# Nanobody variants against a YjgF family protein

A tyrosine on one of the target's helices lay at the centre of this site, met by CDR1 and CDR3 of the starting nanobody. The target was a YjgF family translation initiation inhibitor from Bacillota. All structures and binding outcomes here were computed by a model, and none was measured.

Target sequence: MNIFLKIGDSVPRDDCISEIVQLGDFVYLSGQTGRGTTFHEQCVTACYRVIDVLKDLDLRIDHIVKFTVYLTDISLKDQFISVFKNFVEAPYPAMTIVEVSALENDAMIEIEGIGVNTLRHEKSMQSSNCSDCDDQPTH

Starting nanobody: EVQLVESGGGLVQPGRSLTLSCAASGSTYSEMAMGWYRQAPGKQRELVAAIMYRGTKYADSVKGRFTISRDNAKNSIYLQMNSLRPEDTALYYCARFFYLLSEDVYWGQGTQVTVSS

Co-folded model of the target and the binder:
């Protein structure tokens, strides 16, 4: 057993697959399928499922550096992008979007990601920035 | 099925404060956007405040006076309305939506706020 793996509290879909895994600073998100009857519904629900799983490690969507997006119909790429942009701000993640012949549970979209947990660095920079504010240049 | 129940409206004097509450029930995502809209008689419904995954937005007319907040344990949002003015008089609706300007919006029935001397 790798004792350095940190996993989320989300109940796994299969007994042998975690929804999210962290080793060191690196984060690996299992693919999250969309739910609903329309492609738009599946896009929004896939995005919210990614967000919910990231919360297991207190992470935000901007901790994901690279997304891979699987569509059953690549012609819907621009519709996916129009939804996705509501959840992210610059600087934007890297992304690959590909067509596949099928996804589990007859989903139209599945989103996976690789990220970096920078929370300790963010907290350290907040403390250093307060100290840096006190260290204004004297010239 | 998503249901939204507003409370806390009433009649208040100008300059006073009021807190609106909205409780949500049904299957929802914890970070799903929620907000407050208002409609004065003869006017179109307008956004007052929203909590979204990407941030919080306020109408210019209420910035600095109103504060939206969320309590995920109670599946509720609140609108703290300070320094109330007569032009804040309206029917206030709680809303739940995927993102700002999405077409799929769940509305509450509304709670009346009346600000008059």
């Amino acid at each position: 057993m790798n004792i350095f793996l940190k996993i989320g509290d989300s109940v796994p879909r299969d007994d042998c697959i975690s929804e999210i895994v962290q080793l060191g600073d690196f984060v690996y998100l299992s693919g999250q399928t969309g739910r609903g009857t329309t492609f738009h519904e599946q896009c929004v629900t896939a995005c919210y499922r990614v967000i919910d799983v990231l919360k297991d490690l207190d992470l935000r969507i901007d901790h994901i550096v690279k997304f891979t997006v699987y569509l059953t119909d690549i012609s819907l790429k621009d519709q996916f992008i129009s939804v996705f942009k509501n959840f992210v701000e610059a600087p934007y993640p890297a992304m690959t979007i590909v067509e596949v012949s099928a996804l589990e549970n007859d989903a139209m979209i599945e989103i996976e990601g690789i990220g970096v947990n920078t929370l300790r660095h963010e907290k350290s920079m907040q403390s250093s920035n307060c100290s840096d504010c006190d260290d204004q240049p004297t010239h | 099925e998503v249901q939204l129940v507003e409370s806390g409206g009433g009649l208040v004097q100008p300059g006073r404060s009021l807190t609106l509450s909205c409780a949500a029930s049904g299957s929802t995502y914890s970070e799903m956007a929620m907000g407050w809209y208002r409609q004065a008689p003869g006017k179109q419904r307008e956004l007052v405040a929203a909590i979204m995954y990407r941030g919080t937005k306020y109408a210019d007319s209420v910035k600095g006076r109103f504060t939206i907040s969320r309590d995920n344990a109670k599946n509720s949002i609140y609108l703290q309305m300070n320094s109330l003015r007569p032009e804040d008089t309206a029917l206030y609706y709680c809303a739940r939506f995927f993102y700002l300007l999405s077409e799929d919006v769940y509305w509450g029935q509304g709670t009346q706020v009346t600000v008059s001397s």

Numbering is sequential along each chain and follows no antibody scheme. Every edit was in the nanobody, and each mutant was built on and compared with the current lead, the best design up to that point.

## CDR2 and CDR3 across the site

R54→H replaced a CDR2 arginine that hydrogen-bonded to the backbone of target K85 and lay against N86 and E89. Predicted binding was much weaker. The mutant could not be placed reliably, perhaps because a short, rigid ring could not follow the arginine's path.

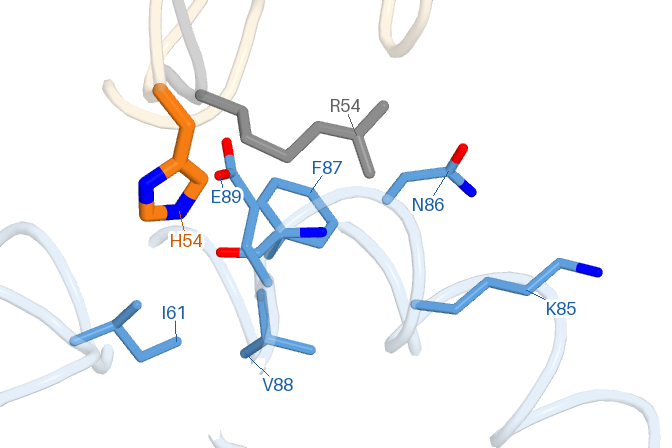
R54→H overlaid on the earlier pose near target K85, N86 and E89, with the old side chain gray, the new one orange and target residues blue. Only one of the repeated predictions is pictured each time, with dashes for its possible hydrogen bonds; some don't hold up in repeat predictions, and the text doesn't count them.

In CDR3, F98→L changed a residue that rested on target V44 and Y48 and bonded to Y48 through its backbone. The edit was predicted to be advantageous and was carried forward. Leucine met target V44 and T45, while binder S30 gained a backbone hydrogen bond to target D52 and binder Y53 reached target F87. Some contacts with target Y48, I51 and I61 were lost, suggesting that the smaller side chain let the whole interface settle differently.

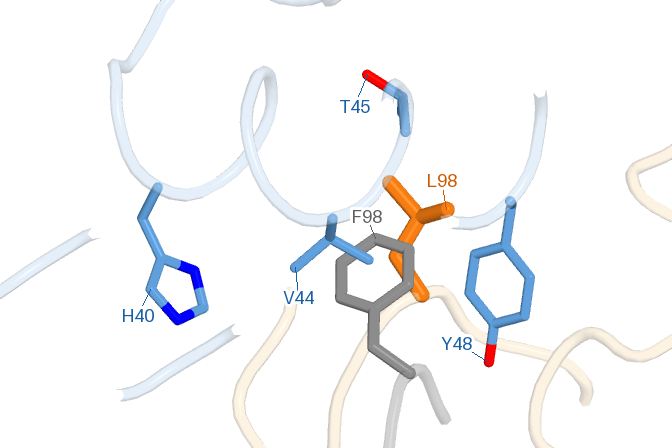
F98→L beside target V44, T45 and Y48.

R54→S was paired with the reversal L98→F. In the current lead, the arginine bonded to the backbones of target K85 and V88 and lay along N86 to V88, while the leucine touched V44 and T45. The pair was predicted to be severely damaging and gave no dependable pose. Serine probably covered too little surface, though the returning phenylalanine may have shared the blame.

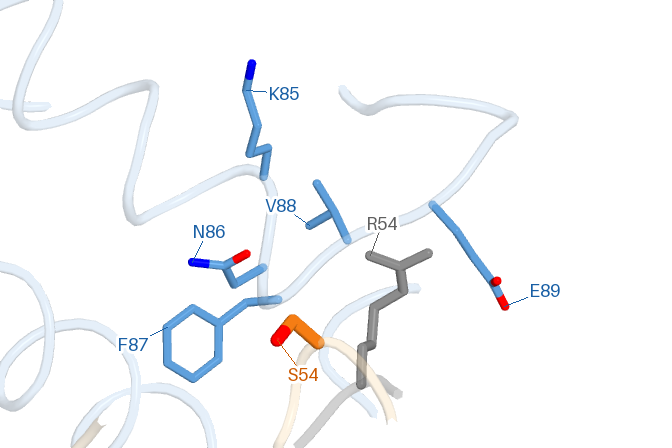
R54→S overlaid on the earlier pose near target K85 to E89.

## CDR1 and the central helix

Y29→F and M32→Y altered a tyrosine lying across target T45, Y48 and R49 and a methionine that only grazed Y48. Predicted binding became far weaker, with no reliable placement. Either the missing hydroxyl or the added bulk could have been responsible.

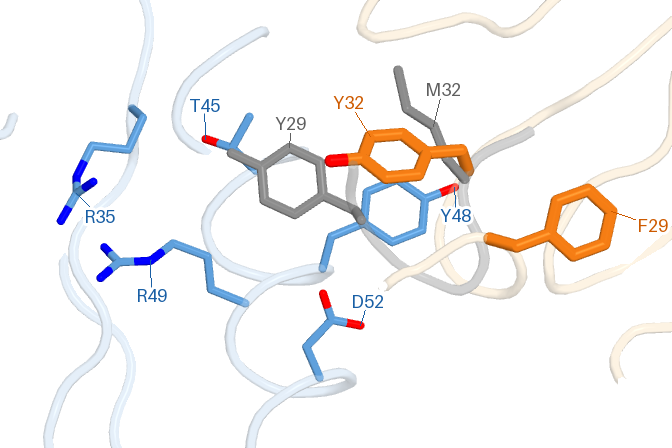
Y29→F and M32→Y overlaid on the earlier pose near target T45, Y48 and R49.

Another mutant combined M32→F, at the fringe of target Y48, with L98→Y, at the contact with V44 and T45. This combination was predicted to be highly damaging. Its pose was uncertain, but two larger rings may have crowded the helix.

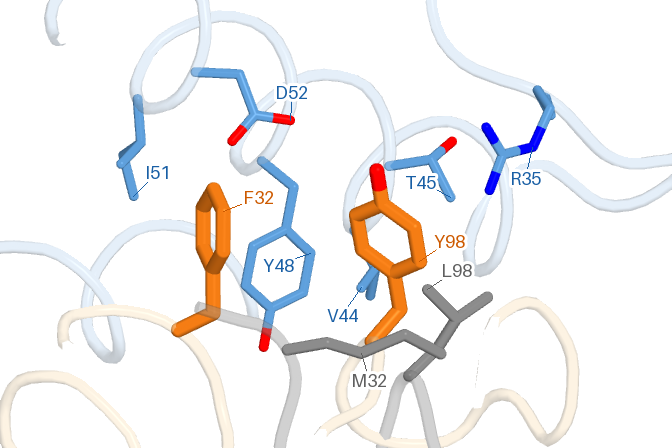
M32→F and L98→Y near target V44, T45 and Y48.

M32→P changed only the methionine that brushed target Y48. The result was much weaker predicted binding and no trustworthy pose. Proline restricts the backbone and lacks an amide hydrogen, so it may have distorted CDR1.

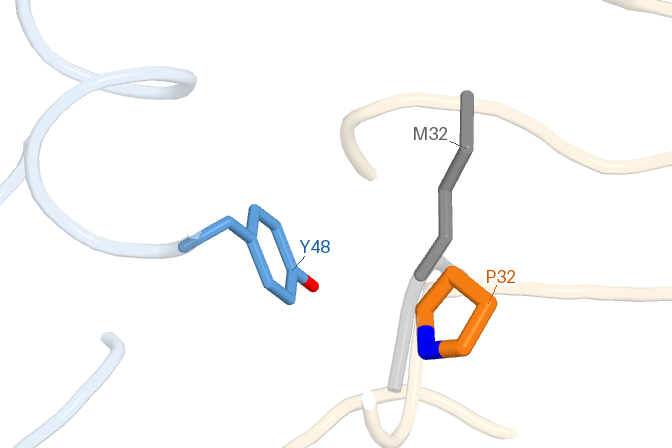
M32→P beside target Y48.

## CDR2 and the helix-to-loop junction

R54→Y exchanged the arginine running along target K85 to V88 for an aromatic residue. It was predicted to be very damaging, and the complex could not be modelled with confidence. As with histidine, a rigid ring seemed a poor match for this surface.

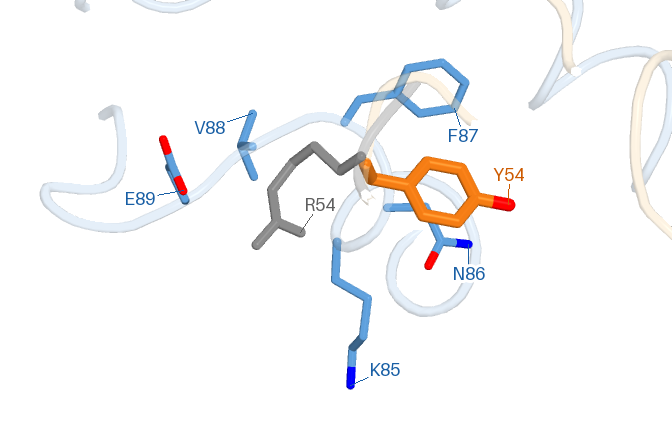
R54→Y overlaid on the earlier pose near target K85 to E89.

R54→L replaced the same arginine and came with L101→E, at a CDR3 position without persistent target contact. Predicted binding was stronger, and both edits entered the current lead. L54 lay along target N86, F87, V88 and E89 without the arginine's hydrogen bonds, while binder E101 still made no steady contact. Target Y48 gained a hydrogen bond to the backbone of binder A33 and a contact with binder L98. A compact aliphatic fit at position 54 was a plausible cause, although neither edit was tested alone.

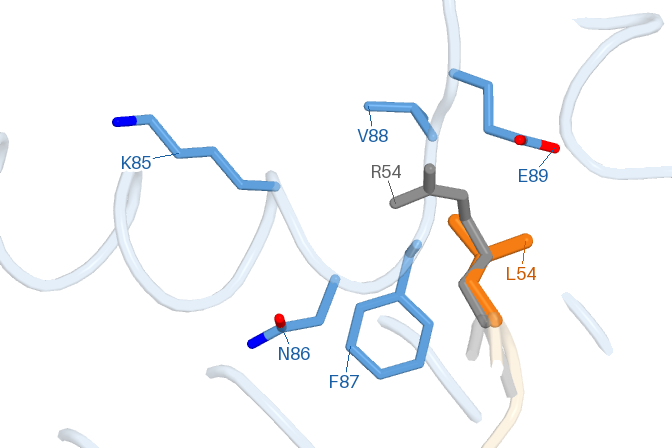
R54→L beside target K85 to E89.

L54→Y then substituted the leucine covering target N86 to E89. Far weaker binding was predicted, and no convincing pose emerged. This again suggested that the junction suited an aliphatic chain better than a ring.

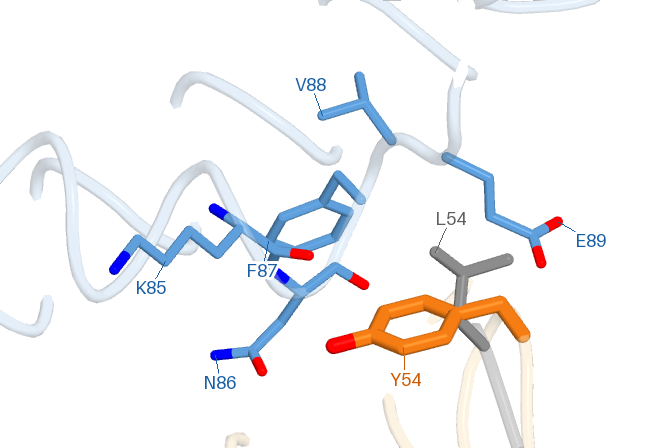
L54→Y overlaid on the earlier pose near target K85 to E89.

## CDR3 near target H40

Y99→D replaced a tyrosine that leaned against target H40. The edit was predicted to be advantageous and was retained. Aspartate kept that contact and added a hydrogen bond to the histidine, while binder L98 reached target E41 and binder E101 met H40. A small hydrogen-bond acceptor probably let CDR3 sit closer to the helix.

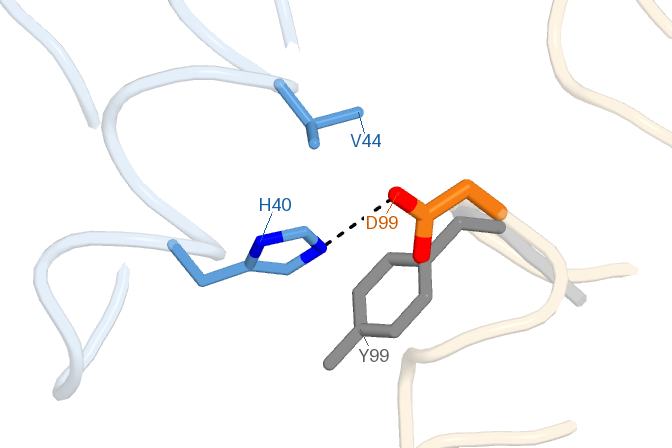
Y99→D beside target H40 and V44.

## Target Y48 and its surroundings

Y29→E and M32→I changed the tyrosine spanning target T45, Y48 and R49 and the methionine, which by now rested against Y48. Together they were predicted to be severely damaging. E29 formed a salt bridge with target R35, and both new residues touched Y48. However, position 29 left T45 and R49, binder E31 left target I51, and binder L98 lost the packing and backbone hydrogen bond it had with Y48 in the current lead. The new charge pair apparently could not repay those losses.

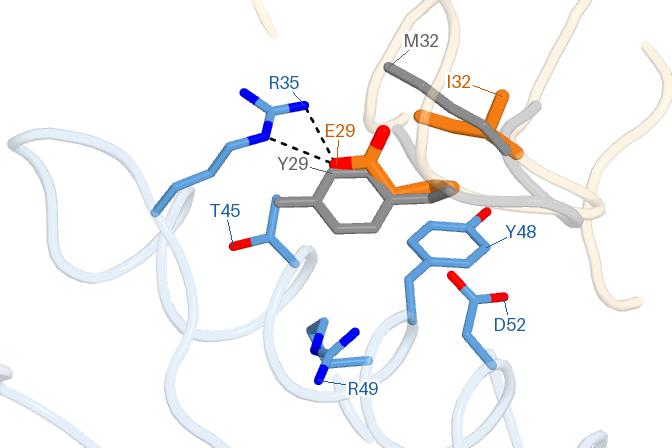
Y29→E and M32→I near target R35, T45, Y48 and R49.

A33→V and Y53→L were made together. The alanine's backbone bonded to target Y48, and the tyrosine sat against the hydrophobic target residues I51, I61 and F87. Predicted binding was much weaker, with no secure placement. Valine may have disturbed the backbone bond, or leucine may have covered the patch less fully.

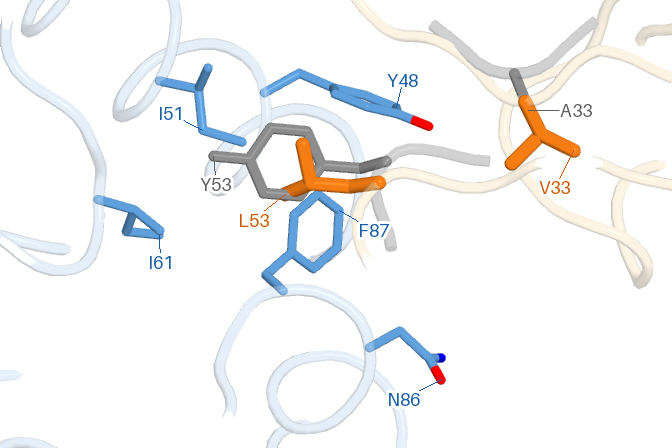
A33→V and Y53→L near target Y48, I51, I61 and F87.

E101→M replaced the glutamate touching target H40. It was predicted to be tolerated, with essentially no change, and the current lead kept glutamate. Methionine made the same contact, so charge here seemed to matter little.

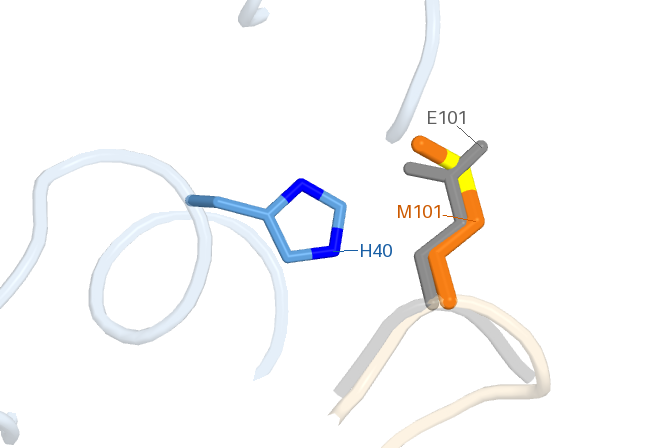
E101→M beside target H40.

Y29→F and M32→Y were tried again on the newer lead, where the tyrosine covered target T45, Y48 and R49 and the methionine met Y48. Once more, predicted binding was far weaker. Y32 touched Y48 and hydrogen-bonded to target R35, but F29 had no lasting contact. Binder E31 gained a backbone bond to Y48 and left I51, while binder L98 lost its hold on Y48. The pair appeared to rearrange CDR1 at the expense of the central contacts.

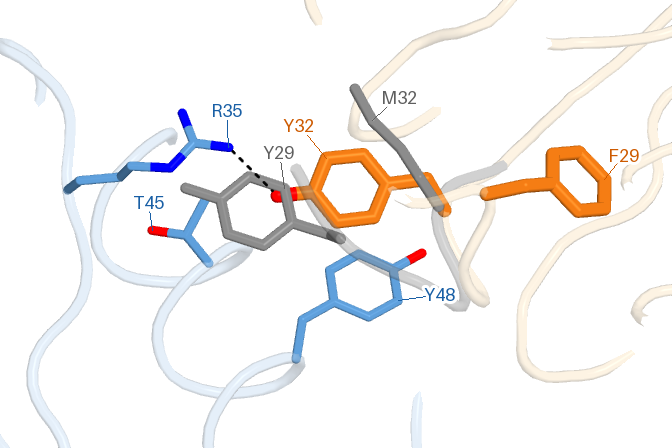
Y29→F and M32→Y near target R35, T45 and Y48, with the old binder overlaid on the new pose.

## The leucine contacts of CDR2 and CDR3

L54→Y was repeated with D99 in place, again replacing the leucine along target N86 to E89. It was predicted to be damaging, though less sharply than before. Tyrosine reached only N86, and binder M32 lost its contact with target Y48. The ring was probably unable to lie along the junction as leucine did.

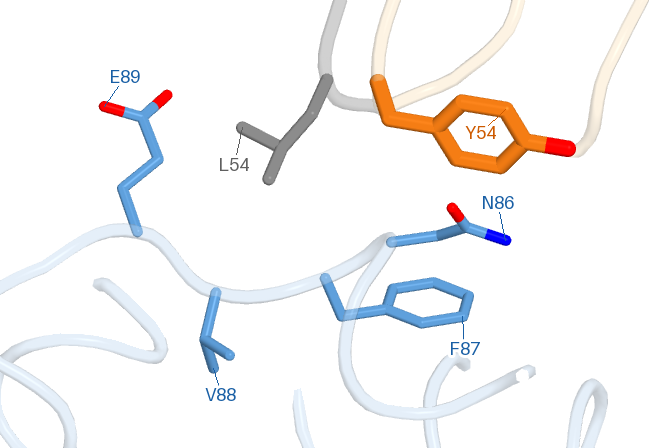
L54→Y beside target N86 to E89.

L98→I altered the leucine that contacted target E41, V44, T45 and Y48 and bonded to Y48 through its backbone. Weaker binding was predicted. Isoleucine preserved the bond and the E41 and V44 contacts but no longer rested on T45 or Y48. Branching nearer the backbone probably reduced its reach across the helix.

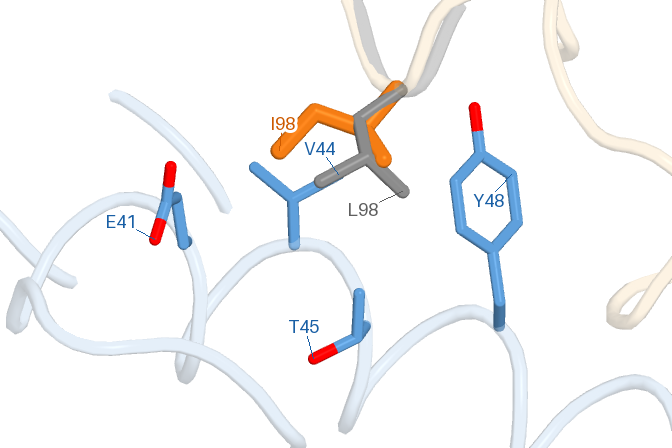
L98→I beside target E41, V44, T45 and Y48.

## The interface as a whole

The best design overall carried R54→L, F98→L, Y99→D and L101→E. Its predicted binding was much stronger than that of the starting nanobody, and its interface was modelled with confidence.

Final nanobody: EVQLVESGGGLVQPGRSLTLSCAASGSTYSEMAMGWYRQAPGKQRELVAAIMYLGTKYADSVKGRFTISRDNAKNSIYLQMNSLRPEDTALYYCARFLDLESEDVYWGQGTQVTVSS

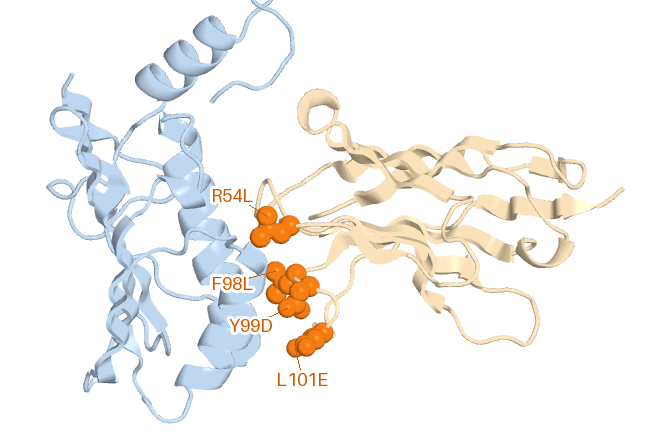
The whole final complex, with the target pale blue, the binder pale orange and side chains that differ from the start as orange spheres.

The predictions favored a binder that surrounded target Y48 with the side chains of Y29, M32 and L98 and bonded to it through the backbones of A33 and L98. Leucine suited position 98 better than phenylalanine or isoleucine. In CDR2, they favored leucine at 54 along target N86 to E89, beside an aromatic Y53 on I51, I61 and F87, although Y53, like Y29 and A33, was only changed in pairs. Polar contacts flanked this core: a small acceptor at 99 met target H40, and the unedited S30 and E31 supplied hydrogen bonds to target D52 and K55 and a salt bridge to K55, respectively. Position 101 accepted glutamate or methionine, and the like-charge approach of binder D104 to target E41 went untested.

The predictions disfavored rings at 54, proline at 32, and the paired edits that put an aromatic residue at 32. They also went against reaching for target R35 when contacts around Y48 were lost in exchange.